# Shaping a minibinder for a DUF1810 protein

The target is a bacterial protein containing a DUF1810 domain.

Target sequence: MDDPYDLQRFVDAQNPVITQVFEELREGHKRTHWIWFVFPQIEGLGSSPTAERFAISSLAEAQAYLKHPVLSERLREATRLVNDVERRSIEEIFGYPDYMKFRSSMTLFSRATEDNQIFLEALRKYFAGEADTKTLQRI

The starting binder has 86 residues: SKEDKEKLLKVIRLMEELFKEEKAKQLARELLRAIENGASPKEIQELAEKVLDWFYDEHPDDPLGEVFVKYFKYYMEDNGYDLLQQ

In silico complex, binder last:
Amino acid sequence: MDDPYDLQRFVDAQNPVITQVFEELREGHKRTHWIWFVFPQIEGLGSSPTAERFAISSLAEAQAYLKHPVLSERLREATRLVNDVERRSIEEIFGYPDYMKFRSSMTLFSRATEDNQIFLEALRKYFAGEADTKTLQRI
Amino acid sequence: SKEDKEKLLKVIRLMEELFKEEKAKQLARELLRAIENGASPKEIQELAEKVLDWFYDEHPDDPLGEVFVKYFKYYMEDNGYDLLQQ
């Protein structure tokens, strides 16, 4: 099997909703529940069954995620759409607590690749350039 | 304020009743105790995030999740804690 991390779980979760996800992000306002599998975070931060199912186990899994042809493209496009939102705070876009999950996700993926400017841009624009320390402690 | 704290506690008790899994009910009770005992804002925030994860997992369409967020934000602000500066 060529998918040692079962990254397919993300593809399967995203496929039925990805068009709606991008629509909500273009509008600058998340309205439905998809944060766990669109902006994944490092294992140990969430506690529910859904949070555990879509937790990224390690930096190595995050690196594999960014090499995945479908998942990498979707993550980068979703991030670009968030970065393109004008005149809204990240709390207005995602609400609590999802804006912190977004920060955790951007922190994780910024450390998983050299080609990380889009993730660093999100941290700079919305979080004063500050990474999520809880994520850094786990990777 | 005292009123924000009491409203938040009432919402958490209702969430506890609605939870299906005992683990989620226990997290709700831990959050209640943490608020009542004046635990640190960081400890309270960490519990609140876990409670919300479970609530949205079990009850994604129930507006009580947004009601919790509203009063939780007021409570944290009353205690001088900016949720964005985490």
């Amino acid at each position: 099997m060529d998918d040692p991390y079962d990254l397919q779980r993300f593809v399967d979760a995203q496929n039925p909703v990805i068009t709606q996800v991008f629509e909500e992000l273009r509008e600058g306002h998340k309205r439905t529940h998809w944060i766990w599998f669109v902006f994944p975070q490092i294992e140990g931060l969430g506690s529910s069954p859904t949070a555990e199912r879509f937790a990224i186990s390690s930096l190595a899994e995050a690196q594999a995620y960014l090499k995945h042809p479908v998942l990498s493209e979707r993550l980068r496009e979703a991030t670009r759409l968030v970065n393109d939102v004008e005149r809204r705070s990240i709390e207005e876009i995602f609400g609590y607590p999802d804006y912190m999950k977004f920060r955790s996700s951007m922190t994780l993926f910024s450390r998983a690749t050299e080609d990380n400017q889009i993730f660093l841009e999100a941290l700079r624009k919305y979080f004063a350039g500050e990474a999520d320390t809880k994520t850094l402690q786990r990777i | 304020s005292k009123e924000d704290k009491e409203k938040l506690l009432k919402v958490i008790r209702l969430m506890e009743e609605l939870f299906k899994e005992e683990k989620a009910k226990q997290l709700a009770r831990e959050l209640l105790r943490a608020i009542e005992n004046g635990a640190s804002p960081k400890e309270i925030q960490e519990l609140a995030e876990k409670v919300l994860d479970w609530f949205y997992d079990e009850h994604p369409d129930d507006p009580l999740g947004e009601v919790f967020v509203k009063y939780f934000k007021y409570y944290m602000e009353d205690n001088g804690y900016d949720l964005l500066q985490q």

The site includes the target's Ser47, Ser48, Pro49 and Thr50, the rings of His33 and Trp36, and a largely hydrophobic patch of Tyr96, Pro97, Tyr99 and Met100 beside Lys101. The binder meets it with helices 3 and 4, the loop between them, and its tail. All structures and binding effects here are computed predictions, not experimental measurements.

Mutations always refer to the binder. Each design is made from, and compared with, the best so far, called the working design.

## The tail and the polar residues of helix 3

Q: Binder Lys23 grazes target Ser47 and Glu52, while the tail's Gln86 rests on target Met100 and hydrogen-bonds through its backbone to Arg103. If the binder carried K23Q and Q86A, would binding get stronger?

A: No, it is predicted to weaken. The binder cannot be placed reliably, so contacts do not reveal which mutation matters.

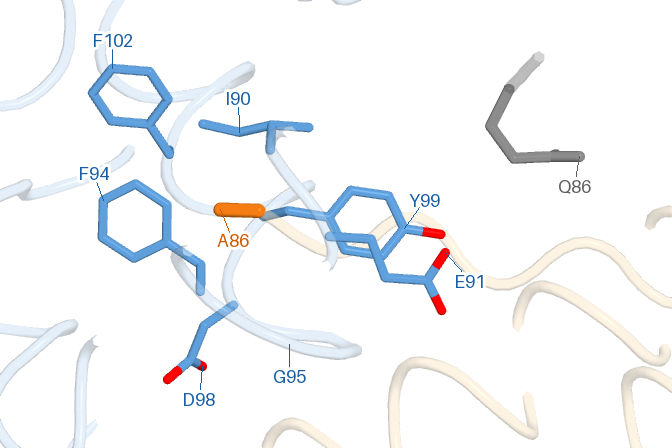
Q86A overlaid on the earlier pose near target Glu91 and Tyr99, with the old side chain gray, the new one orange and target residues blue. In every panel, a dashed line is a polar contact in that particular model; only those that persist from model to model count as bonds in the text.

Q: On helix 3, Glu49 lies against target Met100, and Asp53 forms a salt bridge with target Lys101. Do E49R and D53L cost us any binding?

A: Yes, the predicted loss is large, and no dependable pose emerges. Removing acids and adding a positive charge near target Lys101 may be unfavorable, though neither mutation is tested alone.

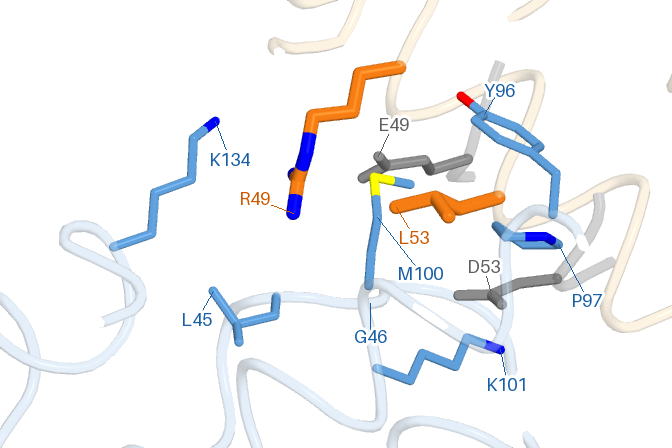
E49R and D53L near target Met100 and Lys101.

Q: Helix 3's Asp57 hydrogen-bonds to target Ser48 and Thr50, while helix 2's Lys23 skims the site. Tell me whether K23H and D57N affect binding.

A: They seem to: predicted binding weakens. Binder His23 makes no lasting contact, and Asn57 keeps its bonds to target Thr50 but loses the one to Ser48. A neutral amide may suit these hydroxyls less than a carboxylate does, outweighing binder Asp53's new hydrogen bonds.

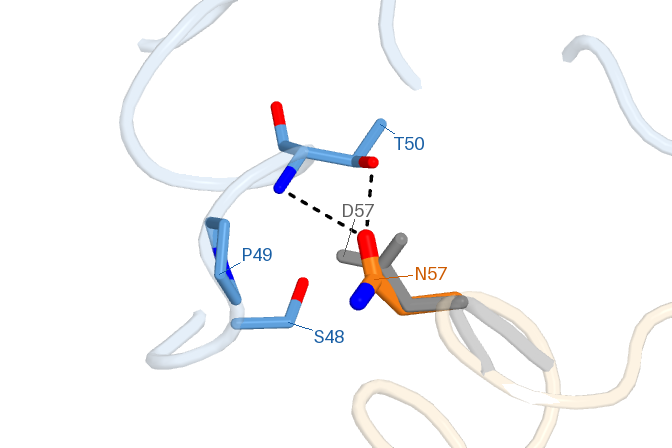
D57N beside target Ser48, Pro49 and Thr50.

Q: Helix 4's Lys73 brushes target Glu91, and the tail's Leu83 sits against target Tyr96. Would K73N and L83F strengthen binding?

A: No, modelled binding weakens instead. Binder Asn73 grazes target Tyr96, and binder Phe83 reaches both target Tyr96 and Tyr99. The contacts do not explain the decline.

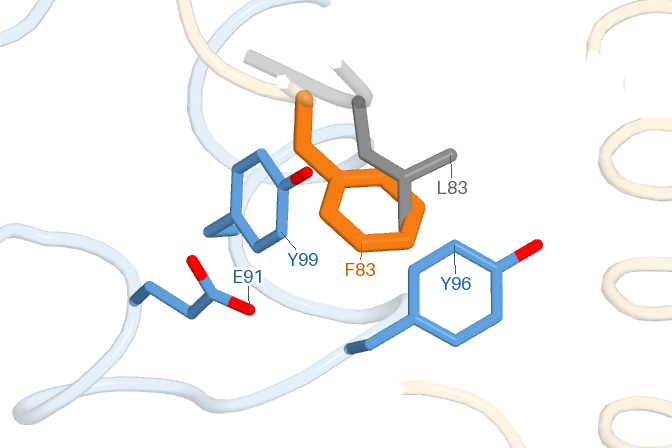
L83F among target Glu91, Tyr96 and Tyr99.

Q: Helix 3's Glu46 just reaches target Lys134, while Asp57 holds target Ser48 and Thr50. Is there a cost to E46K with D57T?

A: Yes, computed binding falls sharply, leaving the pose uncertain. Threonine may fail to reproduce aspartate's hydrogen bonds, and the new lysine may repel target Lys134.

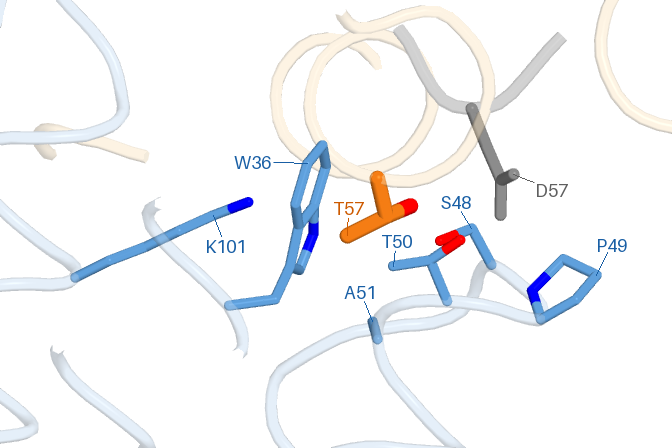
D57T overlaid on the earlier pose near target Ser48 and Thr50.

Q: Gln45 and Glu49, both on helix 3, lean on target Met100. Tell me whether Q45D and E49Q change binding.

A: They seem to: predicted binding improves. Binder Asp45 hydrogen-bonds to target Tyr96 through both side chain and backbone, while binder Gln49 spreads across target Tyr96, Pro97 and Met100. The new bonds may help, as may a neutral side chain over this hydrophobic patch. Both mutations enter the working design.

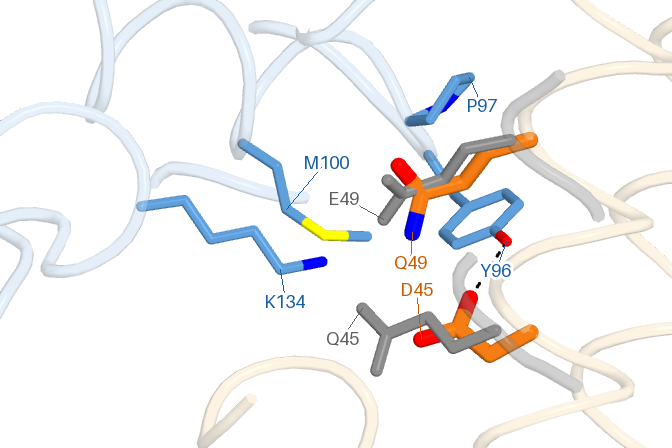
Q45D and E49Q beside target Tyr96, Pro97 and Met100.

## Around the target's serines

Q: Binder Asp57 still bonds to target Ser48 and Thr50. If the binder carried D57Y alone, would binding get stronger?

A: No, it is predicted to become far weaker, with no trustworthy pose. Tyrosine is probably a poor fit where a small, charged hydrogen-bond acceptor sits.

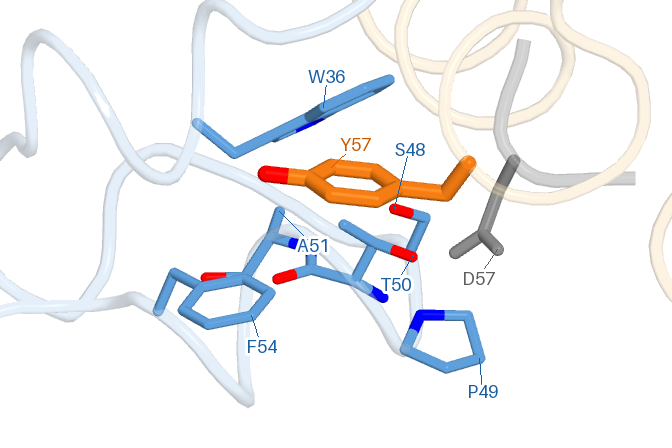
D57Y overlaid on the earlier pose near target Trp36, Ser48 and Thr50.

Q: Binder Asp53 pairs with target Lys101. Binder Leu83 touches target Tyr96 and bonds through its backbone to Tyr99. Do D53W and L83M cost us anything?

A: Yes, a great deal of predicted binding. Binder Trp53 touches target Ile35, Trp36, Gln41, Gly46, Ala51 and Lys101, but the salt bridge is gone. Binder Met83 keeps target Tyr96 without the Tyr99 bond. Broader packing apparently cannot replace the lost polar interactions.

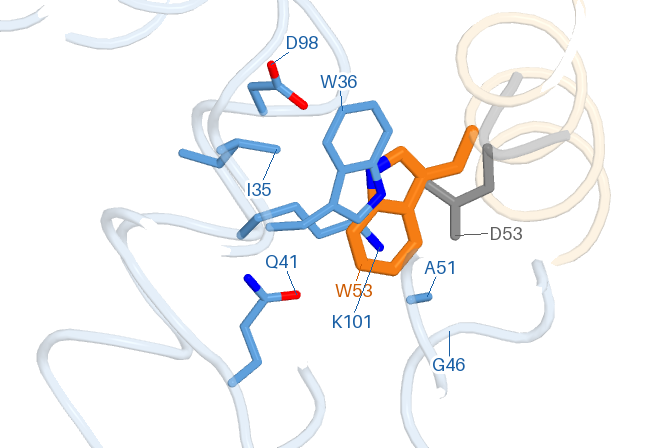
D53W among target Ile35, Trp36, Gln41 and Lys101.

Q: Helix 3's Trp54 covers target Ser48 and Pro49, and the backbone of binder Pro60, in the following loop, bonds to target His33. Tell me whether W54L and P60Y affect binding.

A: They seem to: modelled binding weakens greatly, and the binder's placement is unresolved. Losing either the flat aromatic ring or proline's restraint on the loop could be responsible.

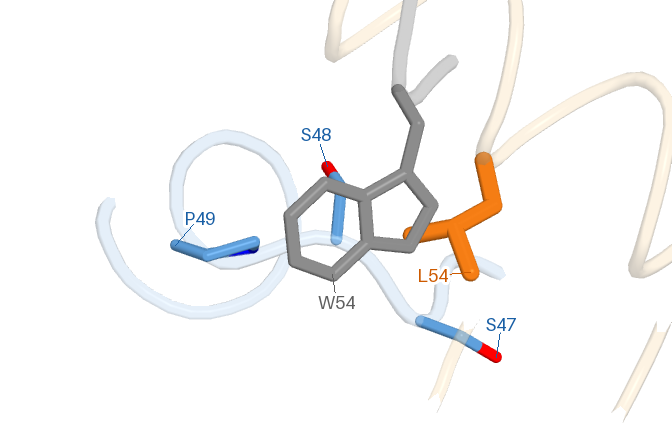
W54L beside target Ser47, Ser48 and Pro49.

Q: Helix 1's Lys5 has no stable target contact, while binder Trp54 lies over target Ser48 and Pro49. Would K5L and W54R make binding stronger?

A: No, it is expected to weaken. Binder Leu5 stays unengaged. Binder Arg54 touches target Ser47 and Ser48 and bonds to Ser47's backbone, while binder Asp53 gains a bond to target Trp36. A flexible, charged chain may suit this surface less than a ring, though K5L could contribute.

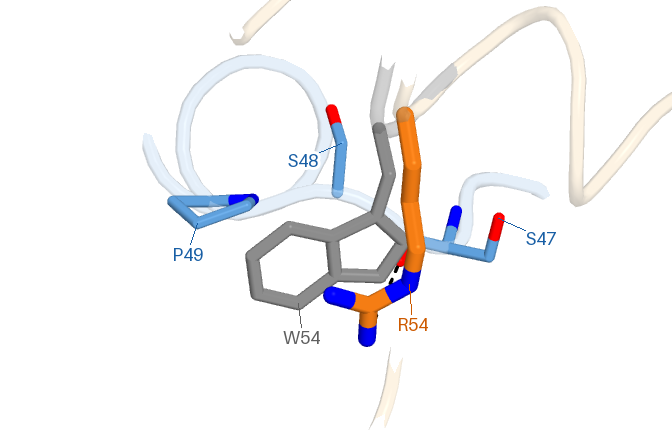
W54R beside target Ser47, Ser48 and Pro49.

Q: Binder Asp57 engages target Ser48 and Thr50, and binder Leu83 engages target Tyr96 and Tyr99. Do D57V and L83Y carry a cost?

A: Yes, predicted binding drops steeply, with no reliable pose. Valine's side chain cannot hydrogen-bond, a likely cause given the other replacements of Asp57, but the bulkier tail residue may also matter.

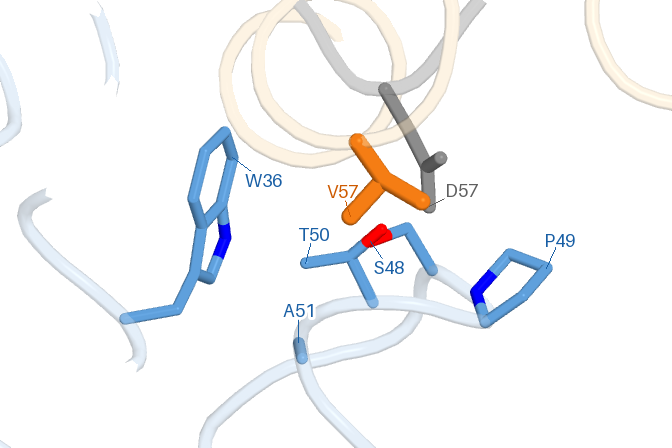
D57V overlaid on the earlier pose near target Ser48 and Thr50.

## Aromatic contacts along helices 3 and 4

Q: Helix 4's Phe72 rests against target Tyr96. Tell me whether F72L affects binding.

A: It seems to: computed binding improves. Binder Leu72 keeps that contact, and binder Trp54 gains a hydrogen bond to the backbone of target Ser47. The smaller hydrophobic side chain may let the binder settle more comfortably. F72L joins the working design.

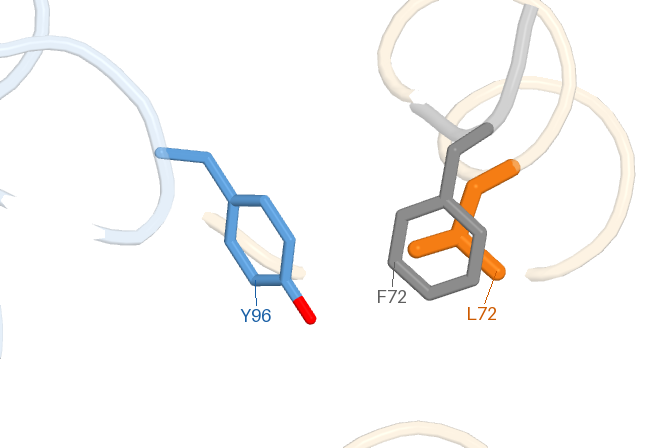
F72L beside target Tyr96.

Q: Binder Trp54 now spans target Ser47, Ser48 and Pro49. If the binder carried W54H, would binding get stronger?

A: No, predicted binding stays about the same. Binder His54 bonds to target Ser47 and touches Ser48. Binder Glu21 picks up target Pro49, while binder Lys50 leaves target Ser47. A smaller hydrogen-bonding ring seems sufficient, but the working design keeps tryptophan.

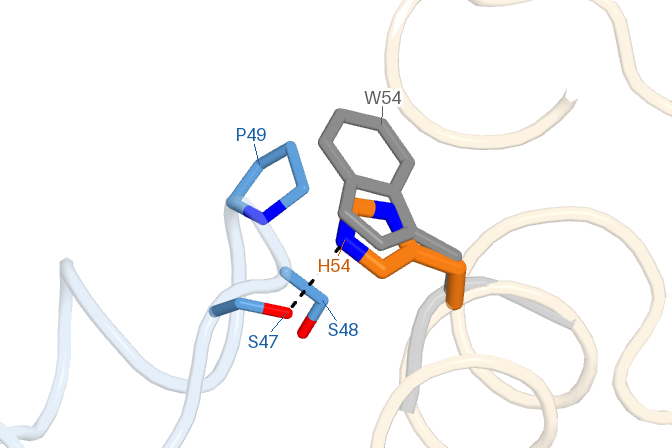
W54H beside target Ser47, Ser48 and Pro49.

Q: Helix 1's Asp4 has no regular target partner, and helix 3's Tyr56 lies against target His33 and Trp36. Do D4N and Y56I cost us any binding?

A: No, the design gains predicted binding. Binder Ile56 meets the same rings, and Asn4 remains unengaged. Binder Lys50 and Asp53 lose contacts with target Ser47, so the contacts alone do not explain the gain. Compact isoleucine may fit better, but its effect is not isolated. Both mutations are carried forward.

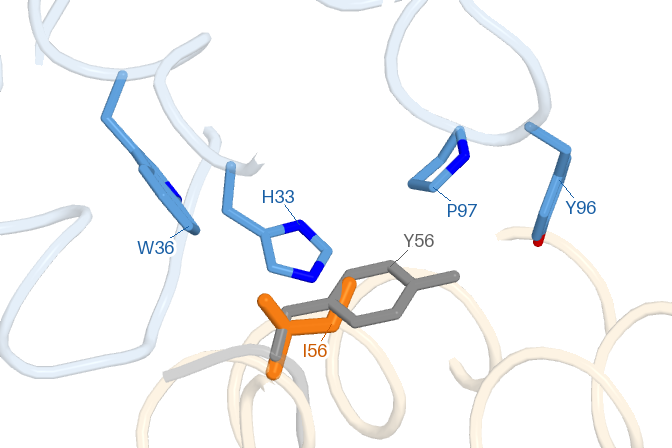
Y56I near target His33 and Trp36.

Q: Helix 4's Tyr74 makes no persistent contact with the target. Tell me whether Y74L affects binding.

A: It doesn't appear to in the prediction. Leucine also finds no partner, probably because this position lies outside the interface. The mutation is not kept.

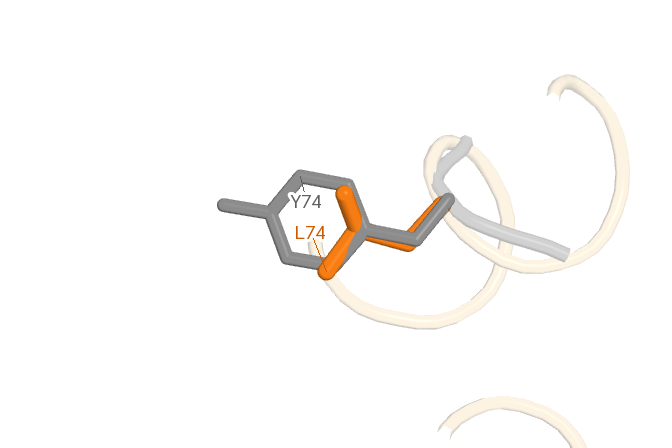
Y74L, with no target residue close enough to draw.

Q: Helix 3's Leu52 touches target Tyr96 and Pro97, and helix 4's Val69 meets the same tyrosine. Would L52A and V69L strengthen binding?

A: No, modelled binding is roughly unchanged. Binder Ala52 loses contact, Leu69 stays on target Tyr96, and binder Asp53 comes near the like-charged target Asp98. Added bulk at position 69 might offset the loss at 52. Neither mutation is kept.

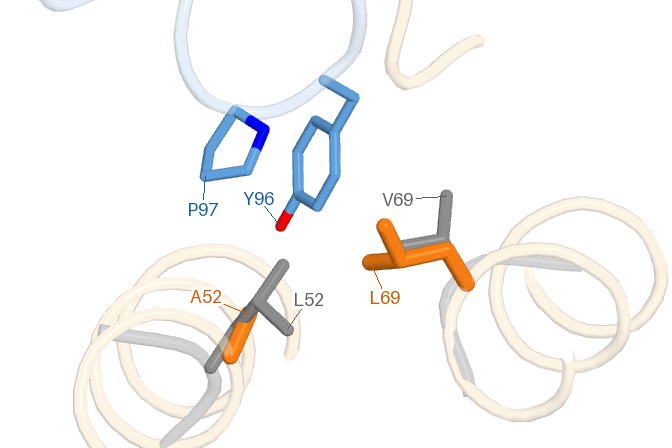
L52A and V69L near target Tyr96 and Pro97.

## The binder's tail

Q: Binder Gln85 hydrogen-bonds to target Glu91. Does Q85N cost us anything?

A: No cost; predicted binding holds. The shorter asparagine loses that bond and only brushes target Tyr99, suggesting that the bond contributes little. The working design keeps glutamine.

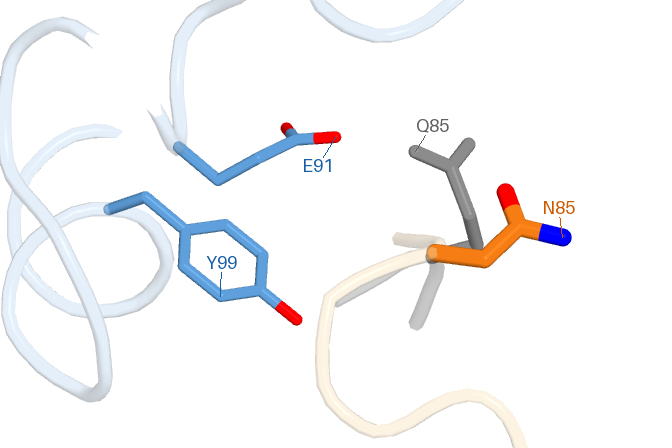
Q85N near target Glu91 and Tyr99.

Q: Binder Leu83 contacts target Tyr96 and Tyr99, and the backbone of binder Gln86 bonds to target Tyr99 and Arg103. Tell me whether L83Y and Q86W affect binding.

A: They seem to: predicted binding becomes much weaker, and no convincing pose is found. Bulky rings may keep the tail from lying where its backbone can bond, though the two effects cannot be separated.

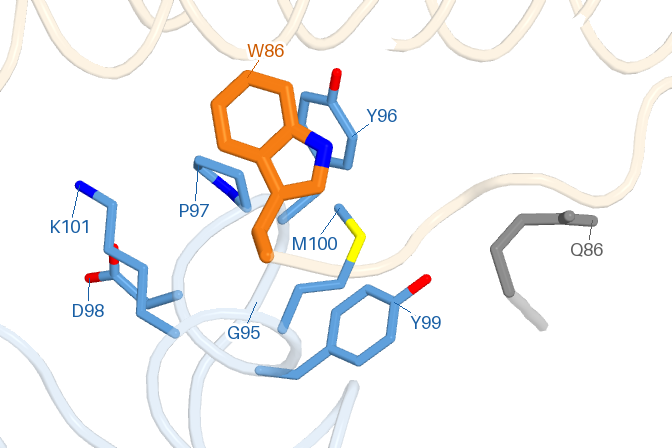
Q86W overlaid on the earlier pose near target Tyr96, Tyr99 and Met100.

## What the target wants from a binder

The best design overall carries D4N, Q45D, E49Q, Y56I and F72L. It is predicted to bind far better than the starting binder, with a confidently modelled interface.

Final sequence: SKENKEKLLKVIRLMEELFKEEKAKQLARELLRAIENGASPKEIDELAQKVLDWFIDEHPDDPLGEVFVKYLKYYMEDNGYDLLQQ

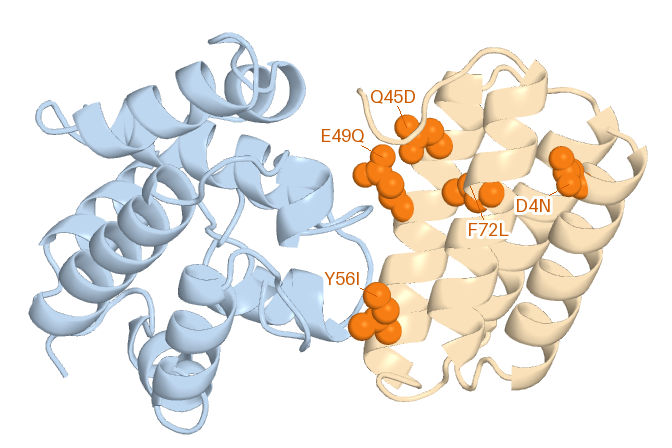
The final complex, with the target pale blue, the binder pale orange and side chains that differ from the start as orange spheres.

The predictions favor an interface carried by helix 3, with small acids at binder positions 53 and 57. Asp53 pairs with target Lys101, and Asp57 hydrogen-bonds to target Ser48 and Thr50. Every design replacing either fares worse, although only D57Y is tested alone. Binder position 54 appears to suit a hydrogen-bonding ring, tryptophan or histidine, over target Ser47 and Ser48.

Around target Tyr96, the predictions favor binder Asp45 together with neutral Gln49, and leucine over phenylalanine at position 72. Binder Leu52 and Val69 add hydrophobic contact but tolerate a joint change in size. Binder Ile56, introduced alongside Asn4, suits target His33 and Trp36.

In the tail, the predictions favor keeping Leu83 and Gln86, whose backbones bond to the target, while position 85 accepts a shorter amide. They argue against removing the acids at 53 and 57 and, less certainly because those mutations come in pairs, against leucine or arginine at 54 and large aromatic side chains in the tail.